Engineer: The target is a TfoX C-terminal domain-containing protein: MGELSTLPNIGKTVEQQLNQVGIETIEQLTDIGSRGAWSRIKSIDHSACINRLYALEGAIEGIRWHNLSEEVKEELKDFYNTFK

The starting nanobody, numbered sequentially, is: ELQLVESGGGLVQAGGSLTVSCAASGFIFSNAVMGWSRQAPGKERELVAMINSKGYTNYADTVEGRFTISRDNAKNTLYLQMNSLKPEDTAMYYCVAAELVRRPGYSRSNIYWGQGTQVTVSG

In silico complex, binder last:
Amino acid sequence: MGELSTLPNIGKTVEQQLNQVGIETIEQLTDIGSRGAWSRIKSIDHSACINRLYALEGAIEGIRWHNLSEEVKEELKDFYNTFK
Amino acid sequence: ELQLVESGGGLVQAGGSLTVSCAASGFIFSNAVMGWSRQAPGKERELVAMINSKGYTNYADTVEGRFTISRDNAKNTLYLQMNSLKPEDTAMYYCVAAELVRRPGYSRSNIYWGQGTQVTVSG
Repeated sequence: MGELSTLPNIGKTVEQQLNQVGIETIEQLTDIGSRGAWSRIKSIDHSACINRLYALEGAIEGIRWHNLSEEVKEELKDFYNTFK
Repeated sequence: ELQLVESGGGLVQAGGSLTVSCAASGFIFSNAVMGWSRQAPGKERELVAMINSKGYTNYADTVEGRFTISRDNAKNTLYLQMNSLKPEDTAMYYCVAAELVRRPGYSRSNIYWGQGTQVTVSG
């Protein structure tokens, strides 16, 4: 388990996917952002869903994704629906 | 003012090739996630290709292997090379961009659409 697995919402599988697409540190994930990271994961995992995007944003914010504000969830949903 | 202006559409015979382009202005192109969506008459818009700011790409199953998305950050231009075109590819093709706002604690994307360029595949 690496650095990213210390974040909420990030387990072993998601960390491995992030590592596969060149994201290995919390600083890298934060700089790239949830949308950027999700778009990279989509390139290797076509089944990446909206919940994965929420999980990444929650990880960056340091909270469980269920606790994301409704405004943040709506903005992420708009992105997801545009690029899914 | 942000603008996305598509060009390069036209009429092509089945099996042929066509490149469409999207000229972008009014935002930091290198920070954007870019895509091509298409809409055939009577159908919903469908994303056919996406490319993120680091060059990672994703394609719809219906076009994978035939279409190639690329970006030229120096020219603020997005491309879609379409090969082995089929009548089912006939649609209005739209450039779409999501400029990712870099603010601590704020996660808002601005999503912008072009006016579209028509691609018609006959035969």

Analyst: All structures and binding outcomes here are computed rather than measured.

Engineer: Is the R108Y+S109T variant a poorer binder than the starting design?

Analyst: Yes, it is predicted to be far poorer. In the starting CDR3, Arg108 forms a salt bridge with target Glu75, and Ser109 rests against target Arg35. The variant has no reliable modelled pose, and the pair alone cannot show which mutation is responsible.

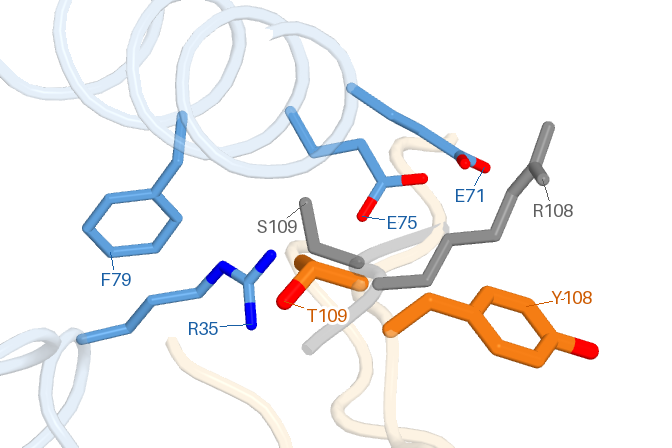
R108Y+S109T laid onto the earlier pose near target Arg35 and Glu75, with old side chains gray, new ones orange and target residues blue. These views use one predicted model apiece and draw its polar contacts as dashes; the description keeps to bonds found in a majority of the models.

Engineer: Sort R108Y alone: stronger binder, weaker binder, or no change.

Analyst: Stronger, by prediction, so it becomes the working design. Tyr108 gives up the salt bridge and only grazes target Arg35 and Glu75, while binder Ile111 loses target Asp78. These contacts don't explain the gain, but the result implicates S109T in the previous loss.

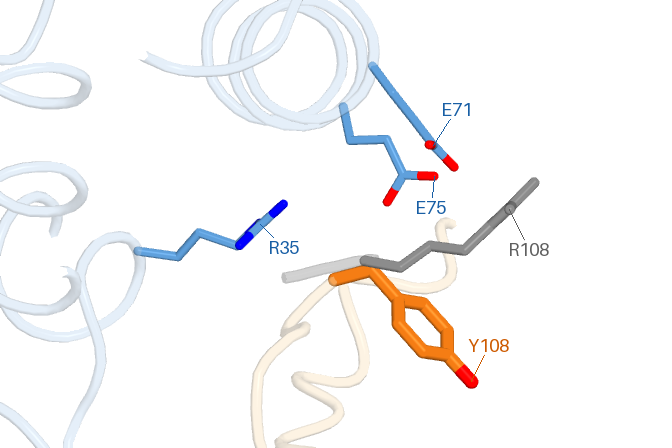
R108Y beside target Arg35, Glu71 and Glu75.

Engineer: How does N58Y stack up against the working design?

Analyst: Far ahead in predicted binding, and it is carried forward. In CDR2, Asn58 lies against target Lys42 and hydrogen-bonds to His46. Tyr58 packs against both, suggesting that a broad ring suits the lysine's carbon chain and the histidine's ring better than a small amide does.

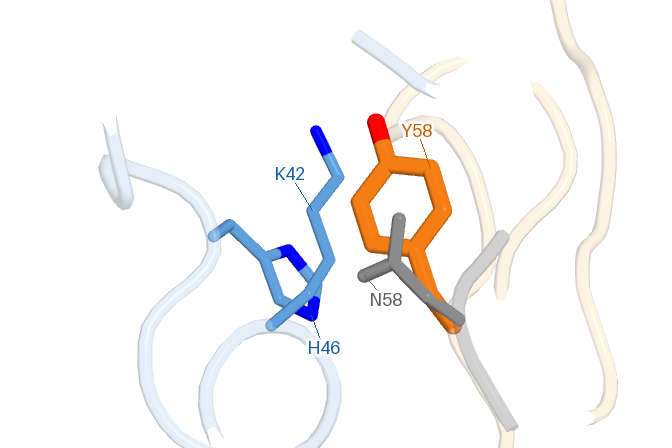
N58Y beside target Lys42 and His46.

Engineer: Does L100H+R102N make this a better binder?

Analyst: No, a much worse one in the predictions. In CDR3, Leu100 contacts target Arg35 and Phe79, and Arg102 hydrogen-bonds to the target backbone at Asp31 and Ile32. Neither replacement holds a steady contact, though binder Ser109 gains a hydrogen bond to Arg35. Either loss could matter.

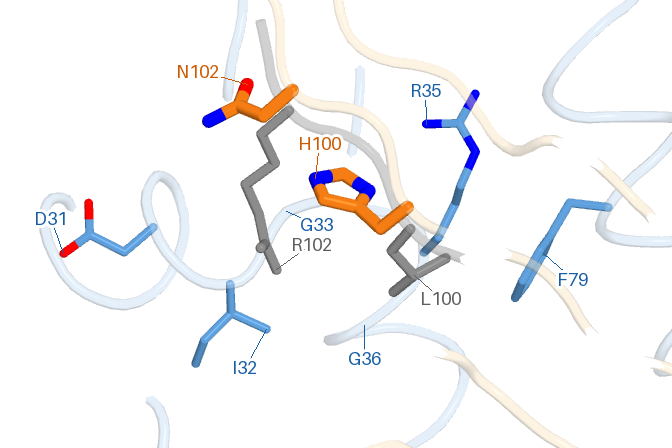
L100H+R102N near target Asp31, Ile32, Arg35 and Phe79.

Engineer: Is the S109D version a better binder than the working design?

Analyst: No, it is expected to be far poorer. Binder Ser109 only brushes target Arg35 and Phe79. Aspartate forms a salt bridge with Arg35, while binder Leu100 loses Phe79. The charge pair may not repay the cost of accommodating a larger group and stripping away its water.

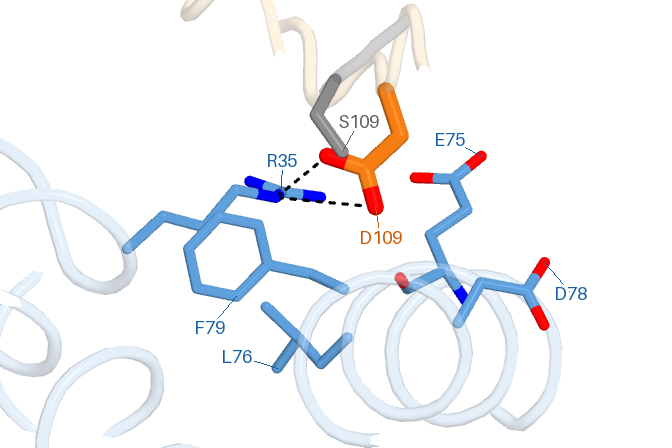
S109D among target Arg35, Glu75, Asp78 and Phe79.

Engineer: Is A98Y+L100F a poorer binder than the working design?

Analyst: Yes, far poorer as modelled. In CDR3, Ala98 sits against target Phe79 and Phe83, and Leu100 against Arg35 and Phe79. With two added rings, no dependable pose emerges. Crowding is plausible, though it can't be assigned to either mutation.

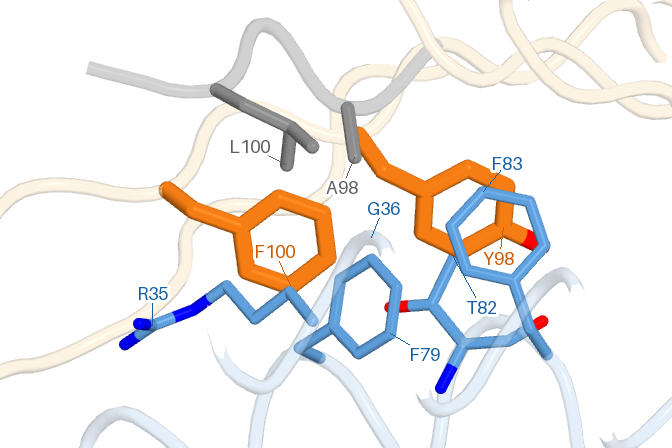
A98Y+L100F laid onto the earlier pose near target Arg35, Phe79 and Phe83.

Engineer: Where does the reversal Y108R belong: stronger, weaker, or unchanged?

Analyst: Weaker by prediction, so Tyr108 stays. Arginine, like tyrosine, now only skims target Arg35 and Glu75, without recovering its salt bridge. Binder Ser109 gains a hydrogen bond to Arg35, and binder Leu100 loses target Phe79.

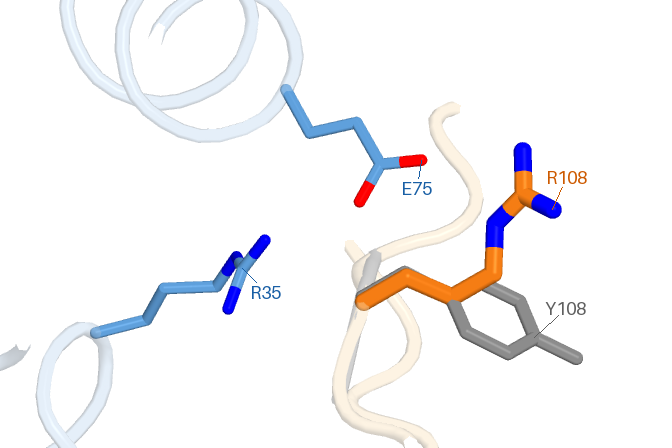
Y108R beside target Arg35 and Glu75.

Engineer: How does S109K compare with the working design?

Analyst: Behind it in predicted binding. Lysine trades serine's light contacts for packing against target Glu75. The binder's Tyr108 gains a backbone hydrogen bond to Glu75, and its Ile111 meets target Phe79 as Leu100 leaves it. The longer side chain may be rearranging the loop unfavorably.

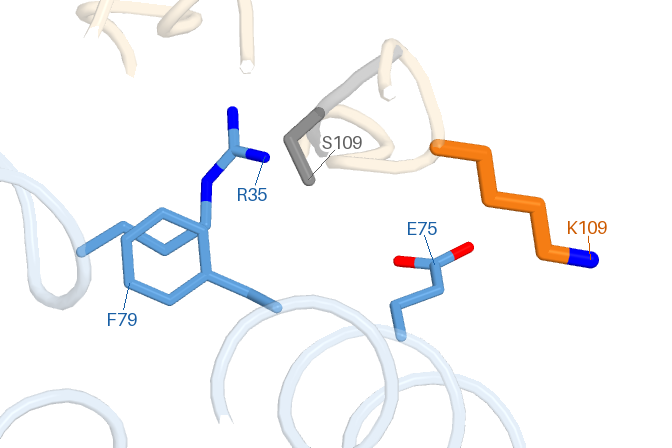
S109K near target Arg35, Glu75 and Phe79.

Engineer: Does S107L+S109M improve the binder?

Analyst: No, computed binding is much worse. Both CDR3 serines lightly touch target Arg35, with Ser107 also near target Glu75. The variant cannot be placed reliably. Larger hydrophobic groups may fit this charged patch poorly, but their effects aren't separated.

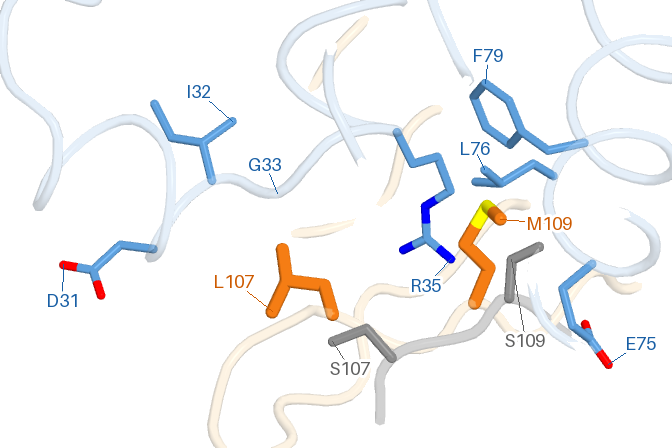
S107L+S109M near target Arg35, Glu75 and Phe79.

Engineer: Is the Y108Q version better than the working design?

Analyst: No, it is predicted to bind far more poorly. In place of tyrosine's glancing contacts, Gln108 makes a backbone hydrogen bond to target Arg35 and lies against Glu75. Binder Ser109 also engages Arg35, while binder Leu100 loses target Phe79. Added polar contacts need not improve a design.

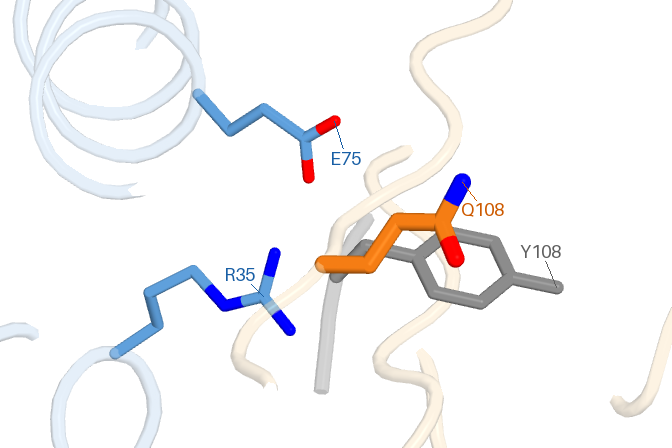
Y108Q beside target Arg35 and Glu75.

Engineer: Is K54H+S109L a poorer binder than the working design?

Analyst: Yes, by a wide predicted margin. Lys54 in CDR2 only grazes target Arg40, as binder Ser109 does target Arg35 and Phe79. The variant has no trustworthy pose. Other results at 109 cast suspicion on leucine, without clearing K54H.

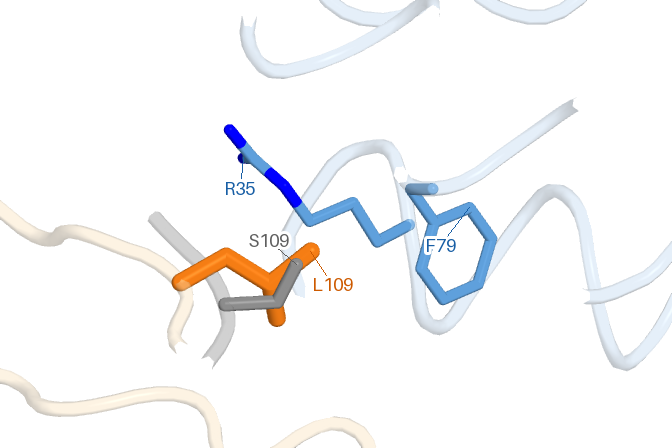
S109L beside target Arg35 and Phe79.

Engineer: Sort S109T alone: stronger, weaker, or no change.

Analyst: Much weaker, by prediction. Threonine keeps faint contacts with target Arg35 and Phe79 and adds one with Glu75, which hardly explains the drop. Since even an extra methyl group is costly, I infer that the loop needs serine's small size or its backbone preferences.

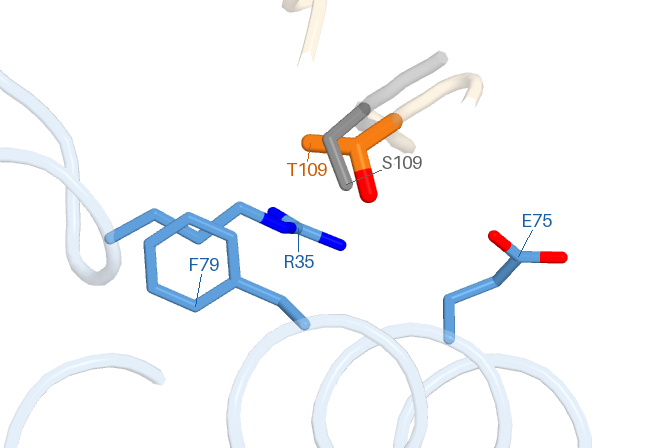
S109T near target Arg35, Glu75 and Phe79.

Engineer: How does I111H stack up against the working design?

Analyst: Far behind in modelled binding. Ile111 in CDR3 rests on target Asp78 and Thr82, whereas histidine contacts Asp78 and Phe79. Binder Val33 and Leu47 pick up target Ser39 and Lys84, respectively. A flat, polar ring may fit this helix less well than isoleucine.

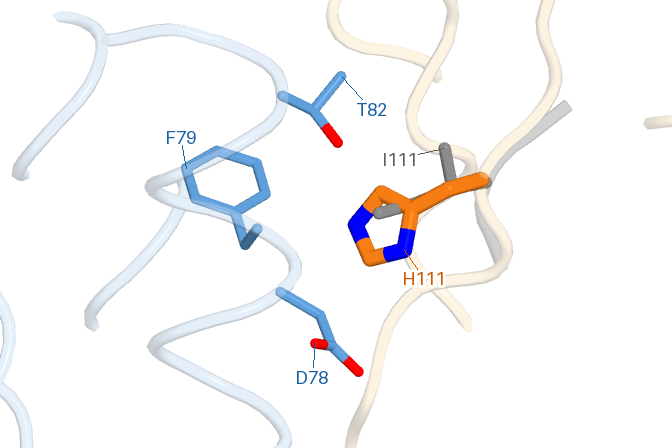
I111H beside target Asp78, Phe79 and Thr82.

Engineer: Does S53D+V101I make this a better binder?

Analyst: Yes, it is predicted to, and both mutations join the working design. Neither position 53 in CDR2 nor 101 in CDR3 steadily touches the target before or after, so contacts don't explain the gain, and neither earns sole credit. Binder Leu100 loses target Phe79 here too, so that loss alone is unlikely to explain earlier setbacks.

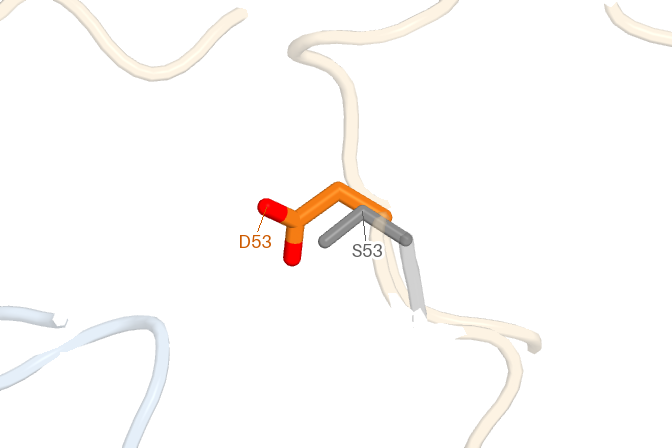
S53D, with no target residue close enough to draw.

Engineer: On this new working design, is the S109D version a better binder?

Analyst: No, it is again predicted to be poorer. Serine brushes target Arg35, Glu75 and Phe79, while aspartate only brushes Arg35, this time without a salt bridge. Binder Val96, Tyr108 and Ile111 gain packing against target Phe83, Glu75 and Asp78, respectively, which apparently doesn't compensate.

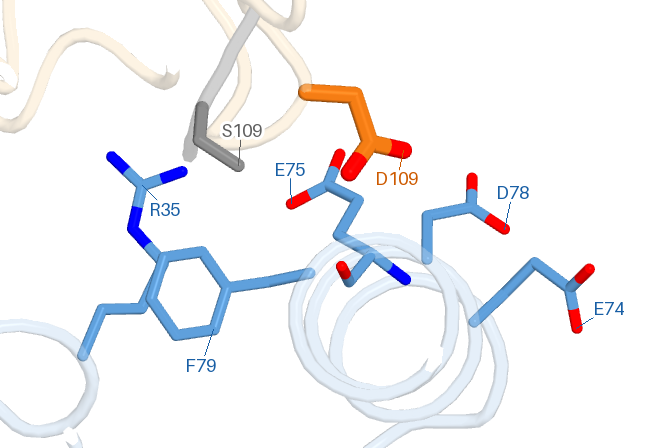
S109D among target Arg35, Glu75, Asp78 and Phe79.

Engineer: Is G35E+Y106F a poorer binder than the working design?

Analyst: Yes, far poorer in the predictions. Binder Gly35 in CDR1 just reaches target Phe83, and Tyr106 in CDR3 hydrogen-bonds to target Glu71 and Glu75. No reliable pose remains. Phenylalanine lacks the hydroxyl for those bonds, and glutamate puts bulk and charge near a hydrophobic ring, so either could be responsible.

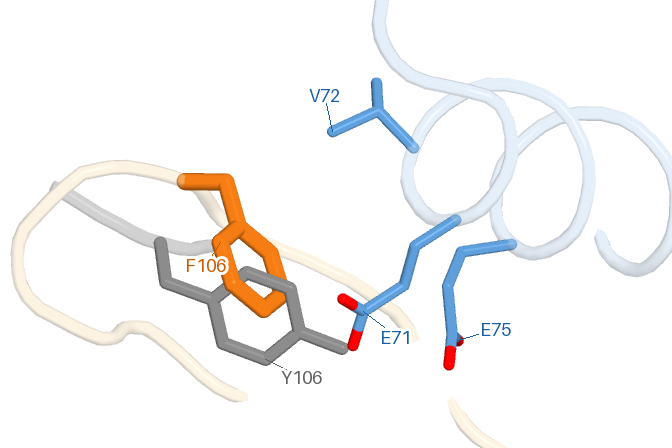
Y106F laid onto the earlier pose near target Glu71, Val72 and Glu75.

Engineer: Which bin takes R102Y+Y108W: stronger, weaker, or unchanged?

Analyst: Weaker, as computed. Binder Arg102 hydrogen-bonds to the target backbone at Thr30, Asp31 and Ile32, whereas tyrosine holds no steady contact. Binder Trp108 sits more firmly against target Glu75 than Tyr108, and binder Val96, Ile111 and Trp113 gain packing. Losing arginine's hydrogen bond donors may outweigh this, though neither mutation is isolated.

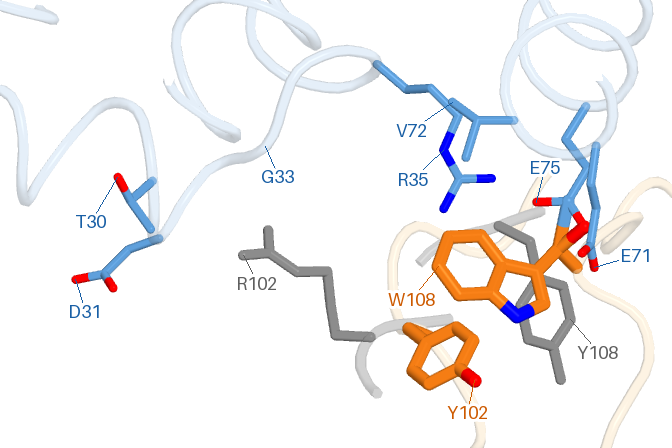
R102Y+Y108W near target Thr30, Asp31, Arg35 and Glu75.

Engineer: How does N52T+S109T compare with the working design?

Analyst: Behind it in expected binding. In CDR2, Thr52 replaces asparagine's hydrogen bond to target Ser39 with packing against Ser39 and Arg40. Binder Thr109 gains a hydrogen bond to target Arg35. Among other shifts, binder Val33 and Tyr56 lose target Phe79 and Ser43, respectively. S109T is unfavorable alone, so the effect of N52T remains unclear.

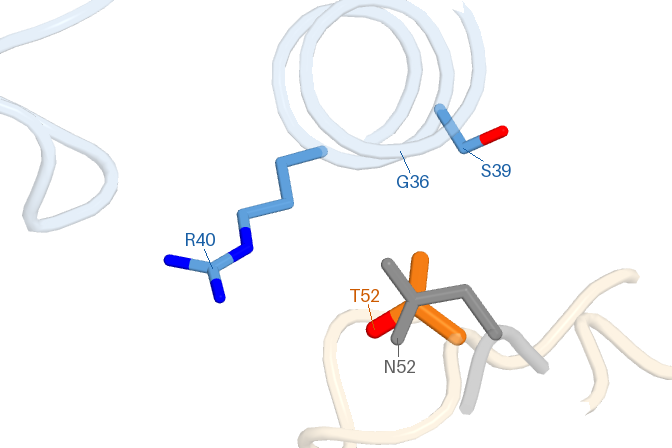
N52T beside target Gly36, Ser39 and Arg40.

Engineer: Does the reversal Y58N improve the binder?

Analyst: No, predicted binding is worse, so Tyr58 stays. Asparagine keeps contact with target Lys42 and restores the hydrogen bond to His46, while binder Met50, Val96 and Ile111 gain packing. The ring's contact with both target residues again seems more valuable.

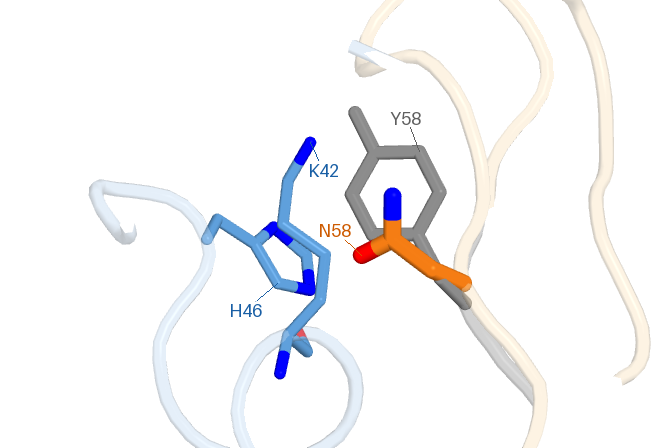
Y58N beside target Lys42 and His46.

Engineer: Which design is best overall?

Analyst: The one carrying S53D+N58Y+V101I+R108Y, which has a confidently modelled interface and is predicted to bind far better than the start: ELQLVESGGGLVQAGGSLTVSCAASGFIFSNAVMGWSRQAPGKERELVAMINDKGYTYYADTVEGRFTISRDNAKNTLYLQMNSLKPEDTAMYYCVAAELIRRPGYSYSNIYWGQGTQVTVSG

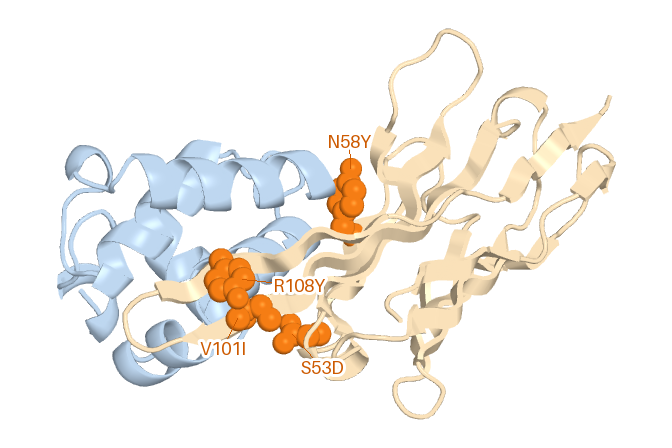
The whole final complex, with the target pale blue, the binder pale orange and side chains that differ from the start as orange spheres.

Engineer: What does this target want from a binder?

Analyst: The predictions favor tyrosine at binder position 58, against target Lys42 and His46. They also favor tyrosine over arginine or glutamine at 108, and serine at 109, despite their light contacts. Asp53 and Ile101 are supported only as a pair.

In the modelled interface, the binder's hydrophobic Val33, Leu47, Met50, Val96 and Ala98 cover the target patch of Phe79, Thr82 and Phe83, while Leu100 meets target Arg35. Hydrogen bonds run from binder to target around this core: Asn52 to Ser39, Tyr56 to Arg40 and the Val21 backbone, Asp61 to His46, Arg102 to the backbone of Thr30 through Ile32, and Tyr106 to Glu71 and Glu75.

The predictions argue against enlarging Ser109, even to gain a salt bridge, and against histidine at 111. Paired mutations suggest, less certainly, keeping Arg102 and Tyr106 and avoiding rings at 98 and 100.